Interface mutations in an antibody Fv against a Nakamurella CBS domain containing protein

The binder covers a loop-rich surface of a CBS domain containing protein from Nakamurella, where hydrophobic side chains lie among polar and acidic ones. Every structure and binding outcome described here comes from computation, not from measurement.

Target: MTSPRTAQPTDPVTRIMTTSVATIDAGASWAQALAELVGNQIGAVVLIDDNERIGLVSERDLIYALAQGEVDLQTRQVEEIATFDLIWAPADTSIAQAGSMMVDAEIRHLPVGDGHEVLGMISARDVLEVLVAAQRASLAGAR

Starting design: VH: QVQLQQSGTELKKPGASVKISCKATGYSIRDRYMEWIKQRPGHGLEWIGEIIPGYSATNYNENFKGKATFTANTSSNTVYMQLSSLTSEDSAVYYCARNRVGRGFDYWGQGTLVTVSA VL: DIVMTQSQKFMSTSVGDRVSVTCKASQNVNNFLAWYQEKPGQSPKTLIYSASRRYSGVPDRFTGSASGTDFTLTITNVQSEDLAEYFCQQLEGLPLTFGGGTKLEIK

Here is the predicted structure of the unmutated complex.
Amino acid sequence: MTSPRTAQPTDPVTRIMTTSVATIDAGASWAQALAELVGNQIGAVVLIDDNERIGLVSERDLIYALAQGEVDLQTRQVEEIATFDLIWAPADTSIAQAGSMMVDAEIRHLPVGDGHEVLGMISARDVLEVLVAAQRASLAGAR
Amino acid sequence: QVQLQQSGTELKKPGASVKISCKATGYSIRDRYMEWIKQRPGHGLEWIGEIIPGYSATNYNENFKGKATFTANTSSNTVYMQLSSLTSEDSAVYYCARNRVGRGFDYWGQGTLVTVSA
Amino acid sequence: DIVMTQSQKFMSTSVGDRVSVTCKASQNVNNFLAWYQEKPGQSPKTLIYSASRRYSGVPDRFTGSASGTDFTLTITNVQSEDLAEYFCQQLEGLPLTFGGGTKLEIK
């Protein structure tokens, strides 16, 4: 557990984000990206290219790409399927606001940072856990 | 060109406090992690904690809670660590280092020697 | 806390040799592991991140590898300037923790 268990929806994302963020080079193969996702048991990998551009490759991106047909995992480059037009949560974004951003953009992973450097990563599950805990605490107090 | 410049050697008595500075040039500290590390001979390197200066977001090693306090002045691009209630066990070299998430600590300060003696 | 153990505190070698510095994590840290070099009178310098990735400017004679929770920094064709202390560090979880260090002497 990387965050305090008492985090509230109004707390900043820095309270719950993970800093165990796997990175790969833009020229990495699809096979290398899959190995990172599986080996680190994570849903997304950050891609950093030679121009310091930040991209994101998720399990869903790879599944979608693989489902399009015939692929050569060893020669196809991950930058071909990465998303570079990322939505970022500034570090002072509340956990609830981050959840709203993910819902509105239909994304499951939200990088935290200033658009140039990643400070951490938040998943939709991370937000859900905080919201559920807060709701449970509210119901327990009302009884 | 990134550089971290720390304040100079400190000689202190037990019970005093000390404040070490770490001035960054070549980048803005505001939205980047700054780490603090303690090095004692025979004890290796020990992580003290970290700060994201623009938000005063901190994480402390439990062993240093109440001992170390991080602050920052983003307009001077400088991070500070204060050590309170000094004992001889606080005698060490202290480093600041920039942490790039996914890439480890890429730049280290030159170190600040703190000596605590009666 | 995740304990990082470098069981060899001192190693002696000669120019041109191959040497391996080992580091063991007390639990799975995946590949969130770095290696640092501290030369006498200098501050630490990062050699390896993500267990096996060399930082820019690090000679290719430095190689990081992993097997489960066992991590190895291998130096081939050892040079006199490799006289240093080598530390591993896990970045999987807080608190971040370092190995105890391995001092490499060059004969």

Binder residues are prefixed H: (heavy chain) or L: (light chain) and numbered sequentially along each chain; unprefixed residues belong to the target. Each variant is made from, and compared with, the baseline, meaning the best design so far.

(1) Mutating N to G at position L:31 sharply lowers predicted affinity. In CDR-L1, L:N31 only grazes N40, yet the variant cannot be placed reliably on the target. So slight a contact does not explain the loss.

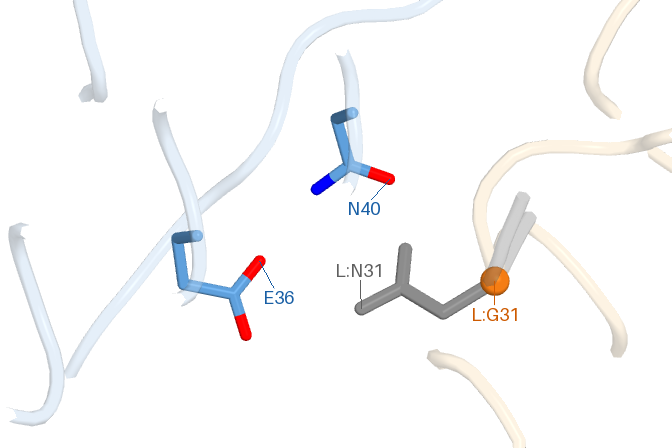
N to G at L:31, laid onto the earlier pose near E36 and N40, with the old residue gray, the new orange and the target's blue. Dashes in these pictures mark polar contacts in a single prediction; the discussion ignores those that don't recur across predictions.

(2) Carrying D to S at position H:31, the binder forms a stronger predicted interaction than the baseline. Both residues rest against D114 from CDR-H1, but aspartate brings two negative charges together. Serine probably relieves that repulsion while preserving the contact, and this variant becomes the baseline.

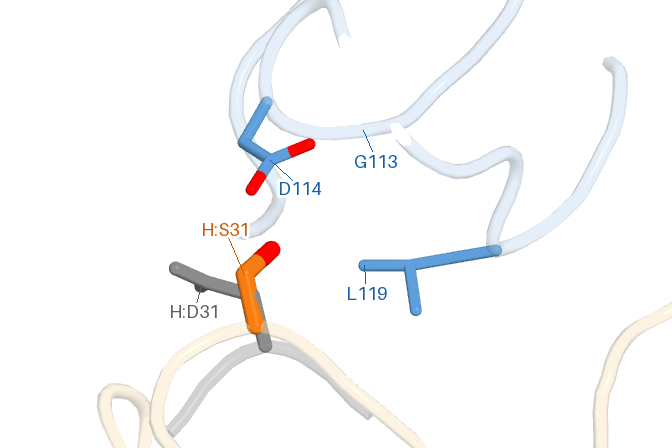
D to S at H:31, with G113, D114 and L119.

(3) With N to R at position L:30, the binder is expected to engage the target more readily. Arginine keeps the packing of this CDR-L1 position against N40 and adds a hydrogen bond to its backbone, plausibly through its longer reach. The mutation is carried forward.

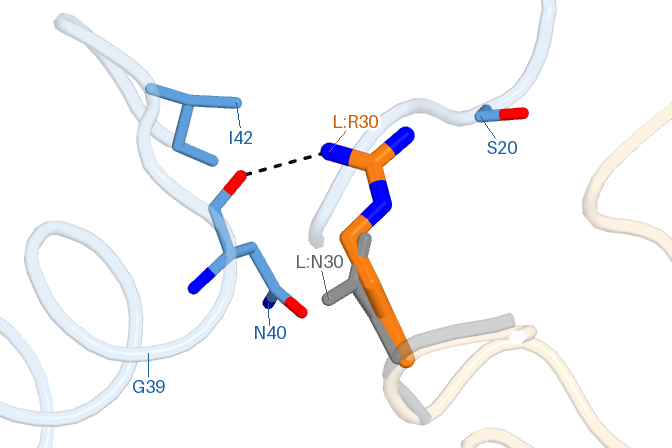
N to R at L:30, with S20, G39, N40 and I42.

(4) The variant with R to N at position H:32 is predicted to bind about as well as the baseline. In CDR-H1, arginine forms a salt bridge with D114 and lies against E117, whereas asparagine merely brushes E117 and L119. H:R100 also loses its packing with E117. These contacts appear dispensable, but the baseline stays.

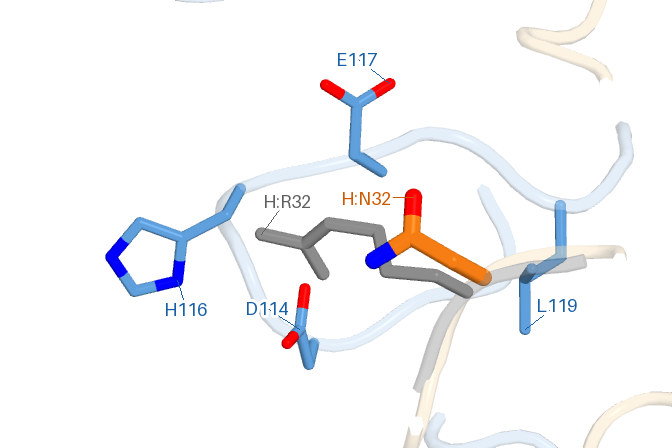
R to N at H:32, with D114, E117 and L119.

(5) The double mutant, A to F at position H:57 and N to G at position L:31, looks neutral in the prediction. Phenylalanine in CDR-H2 rests on T14, which alanine hardly reaches. L:N31, which in this baseline hydrogen-bonds to E36, gives way to a glycine whose backbone bonds to N40. Neither mutation is kept.

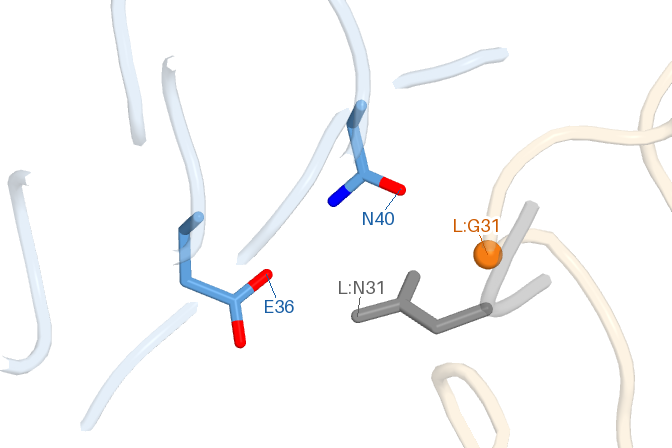
N to G at L:31, with E36 and N40.

(6) Versus the baseline, A to F at position H:57 alone is predicted to give an equally good binder, and it is not adopted. Fuller contact with T14 brings no evident benefit. Phenylalanine therefore probably masks no penalty in variant 5, suggesting that the cost of glycine at L:31 depends on the surrounding sequence.

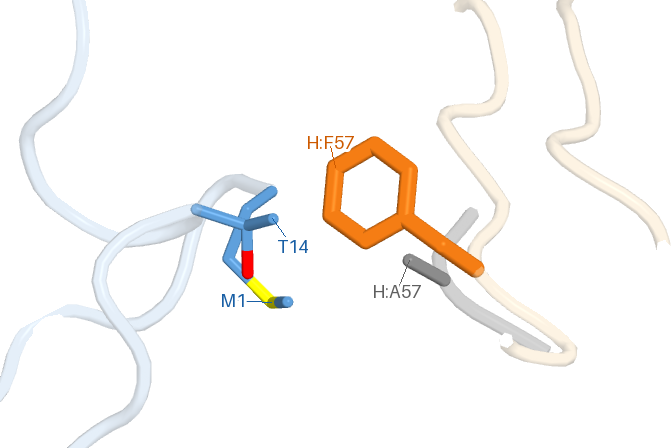
A to F at H:57, with M1 and T14.

(7) Mutating R to N at position H:32 and E to Y at position L:92 leaves predicted affinity about unchanged. The D114 salt bridge again disappears, as does the hydrogen bond from the CDR-L3 backbone to S20. Also lost are the contacts of H:V101 with T19, L:N31 with E36 and L:F32 with N40. Why so many losses are tolerated is unclear, and the baseline stands.

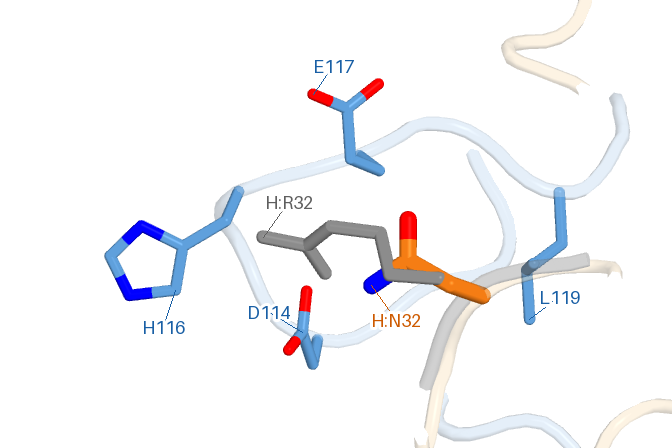
R to N at H:32, with D114, H116, E117 and L119.

(8) Carrying V to Y at position H:101, the binder forms a far weaker predicted interaction. This CDR-H3 valine nestles among T19, V21, V118 and L119. Tyrosine retains only T19, and the bond from L:N31 to E36 is lost. The largely hydrophobic patch seems to suit a compact side chain better than a bulky ring.

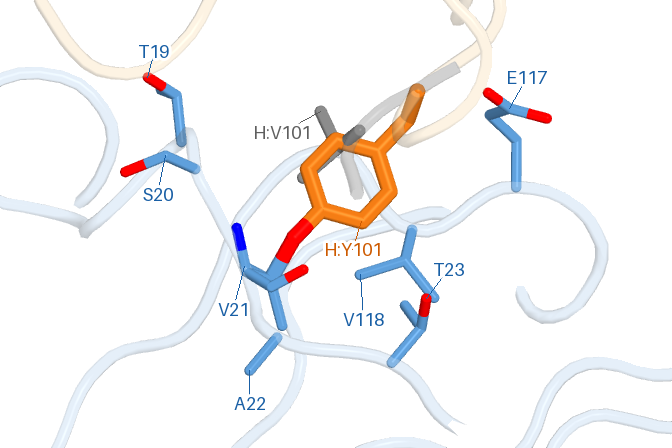
V to Y at H:101, with T19, V21 and V118.

(9) With Y to W at position H:33 and R to K at position L:53, the binder is expected to bind more tightly. Tryptophan in CDR-H1 preserves the packing against L119 and the hydrogen bond to its backbone, while its larger ring also covers M17 and T19. In CDR-L2, arginine only skims T23, I24 and D25 in this baseline; lysine bonds to the T23 backbone and forms a salt bridge with E36. H:A57 also settles against T14. Either mutation could account for the gain, and both enter the baseline.

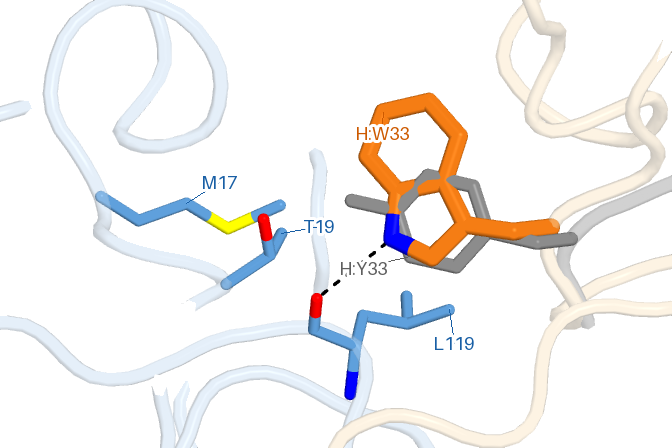
Y to W at H:33, with M17, T19 and L119.

(10) The variant with G to F at position H:102 and F to Y at position L:32 is predicted to bind far worse. In CDR-H3, phenylalanine trades glycine's backbone hydrogen bond to T23 for packing against V21, T23, V46, I48, I54 and V118. Tyrosine in CDR-L1 bonds to the V21 backbone but leaves A22 and N40. L:K53 gains a salt bridge with D25, while H:V101 loses V21, L:R30 its bond to N40, and L:N31 its bond to E36. The added bulk may unseat neighbouring contacts, although neither mutation is isolated.

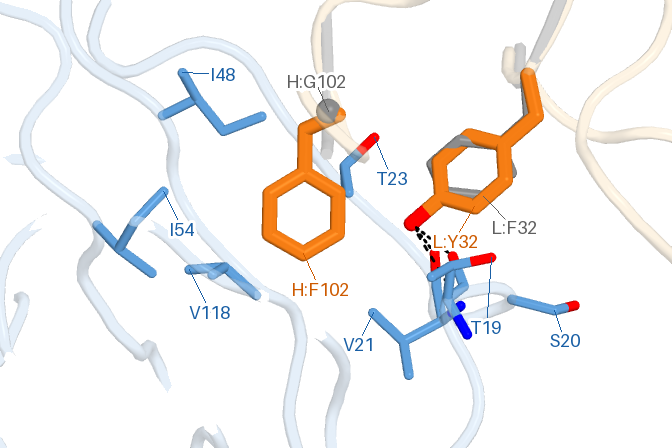
G to F at H:102 and F to Y at L:32, with V21, T23 and I48, the old binder laid onto the new pose.

(11) The double mutant, A to I at position H:57 and R to A at position H:100, looks like a step backward in predicted binding. Isoleucine contacts T14, as alanine now does. Truncating H:R100 in CDR-H3 removes its packing and salt bridge with E117; H:R32 pairs with E117 instead, and L:N31 loses hydrogen bonds to E36 and N40. Since H:57 tolerates phenylalanine in an earlier baseline, the missing arginine is the likelier cause.

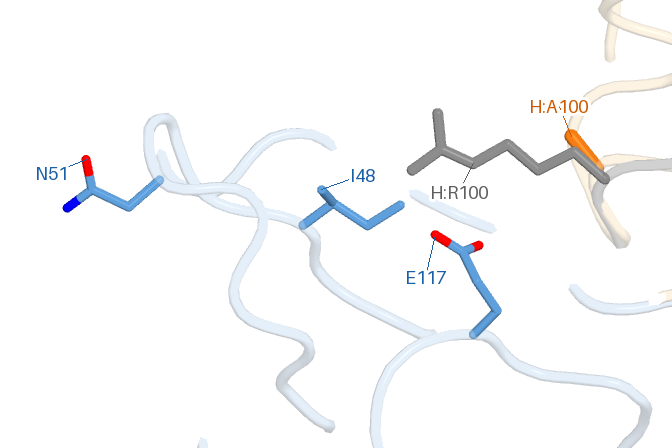
R to A at H:100, with I48, N51 and E117.

(12) Versus the baseline, the variant with R to K at both positions H:100 and H:103 is computed to bind about equally well. H:K100 keeps the E117 salt bridge and adds one with E52. H:K103 gives up arginine's bridge to D25 and most of its contact with I48. Elsewhere, H:R32 pairs with E117 and H:G102 loses its bond to T23. Gains and losses may balance, and the arginines remain.

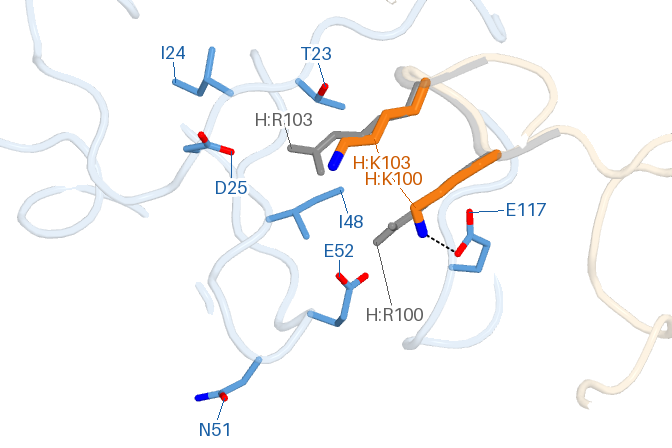
R to K at H:100 and H:103, with D25, I48, E52 and E117.

(13) Mutating G to K at position H:102 greatly lowers predicted affinity. Glycine bonds to T23 through its backbone, whereas the lysine variant has no dependable modelled position on the target. Together with variant 10, this suggests that large side chains, whether charged or aromatic, hinder the loop's close approach.

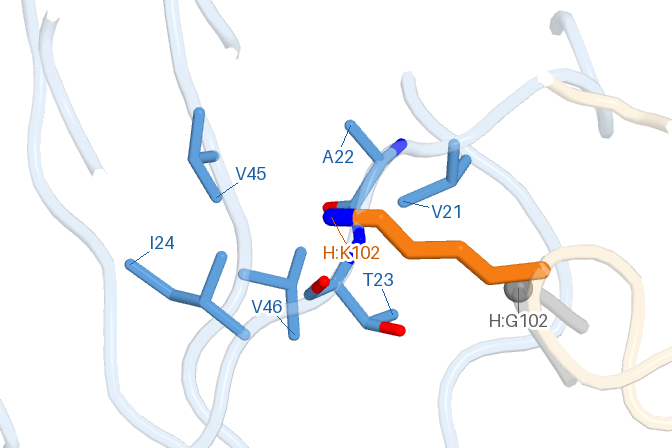
G to K at H:102, laid onto the earlier pose, with V21, T23 and V46.

(14) Carrying R to E at position H:100, the binder forms a much weaker predicted interaction. Glutamate loses E117 and finds no lasting partner. Although H:R32 pairs with E117, hydrogen bonds from H:G102 to T23 and from L:N31 to E36 and N40 vanish. Charge repulsion would fit the series at H:100: the lysine variant holds level, the alanine variant falls, and the glutamate variant falls steeply.

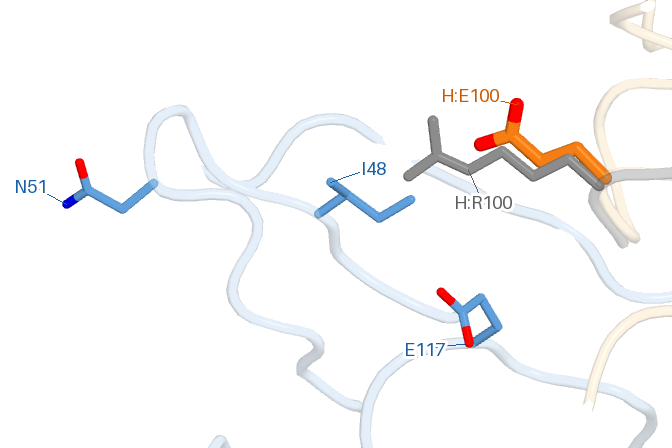
R to E at H:100, with I48, N51 and E117.

The best design is variant 9, which combines H:S31, H:W33, L:R30 and L:K53. It is predicted to bind far better than the starting design, and its interface is modelled with confidence.

Final design: VH: QVQLQQSGTELKKPGASVKISCKATGYSIRSRWMEWIKQRPGHGLEWIGEIIPGYSATNYNENFKGKATFTANTSSNTVYMQLSSLTSEDSAVYYCARNRVGRGFDYWGQGTLVTVSA VL: DIVMTQSQKFMSTSVGDRVSVTCKASQNVRNFLAWYQEKPGQSPKTLIYSASKRYSGVPDRFTGSASGTDFTLTITNVQSEDLAEYFCQQLEGLPLTFGGGTKLEIK

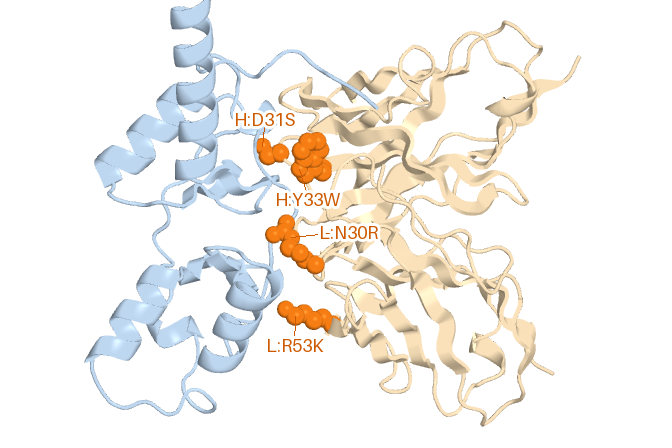
The final complex, with the target pale blue, the binder pale orange and the side chains that differ from the start as orange spheres.

The predictions favor an interface built around CDR-H3: a positive charge at H:100 facing E117, a compact hydrophobic residue at H:101 among V21, V118 and L119, and glycine at H:102 beside T23. Around it, they favor neutral serine at H:31 near D114, arginine at L:30 reaching the N40 backbone, and, tested only as a pair, tryptophan at H:33 over M17, T19 and L119 with lysine at L:53 near E36. H:32 and H:57 appear more permissive, while asparagine is the safer choice at L:31. They disfavor acidic side chains facing D114 or E117, and bulk at H:101 or H:102, even where it adds packing.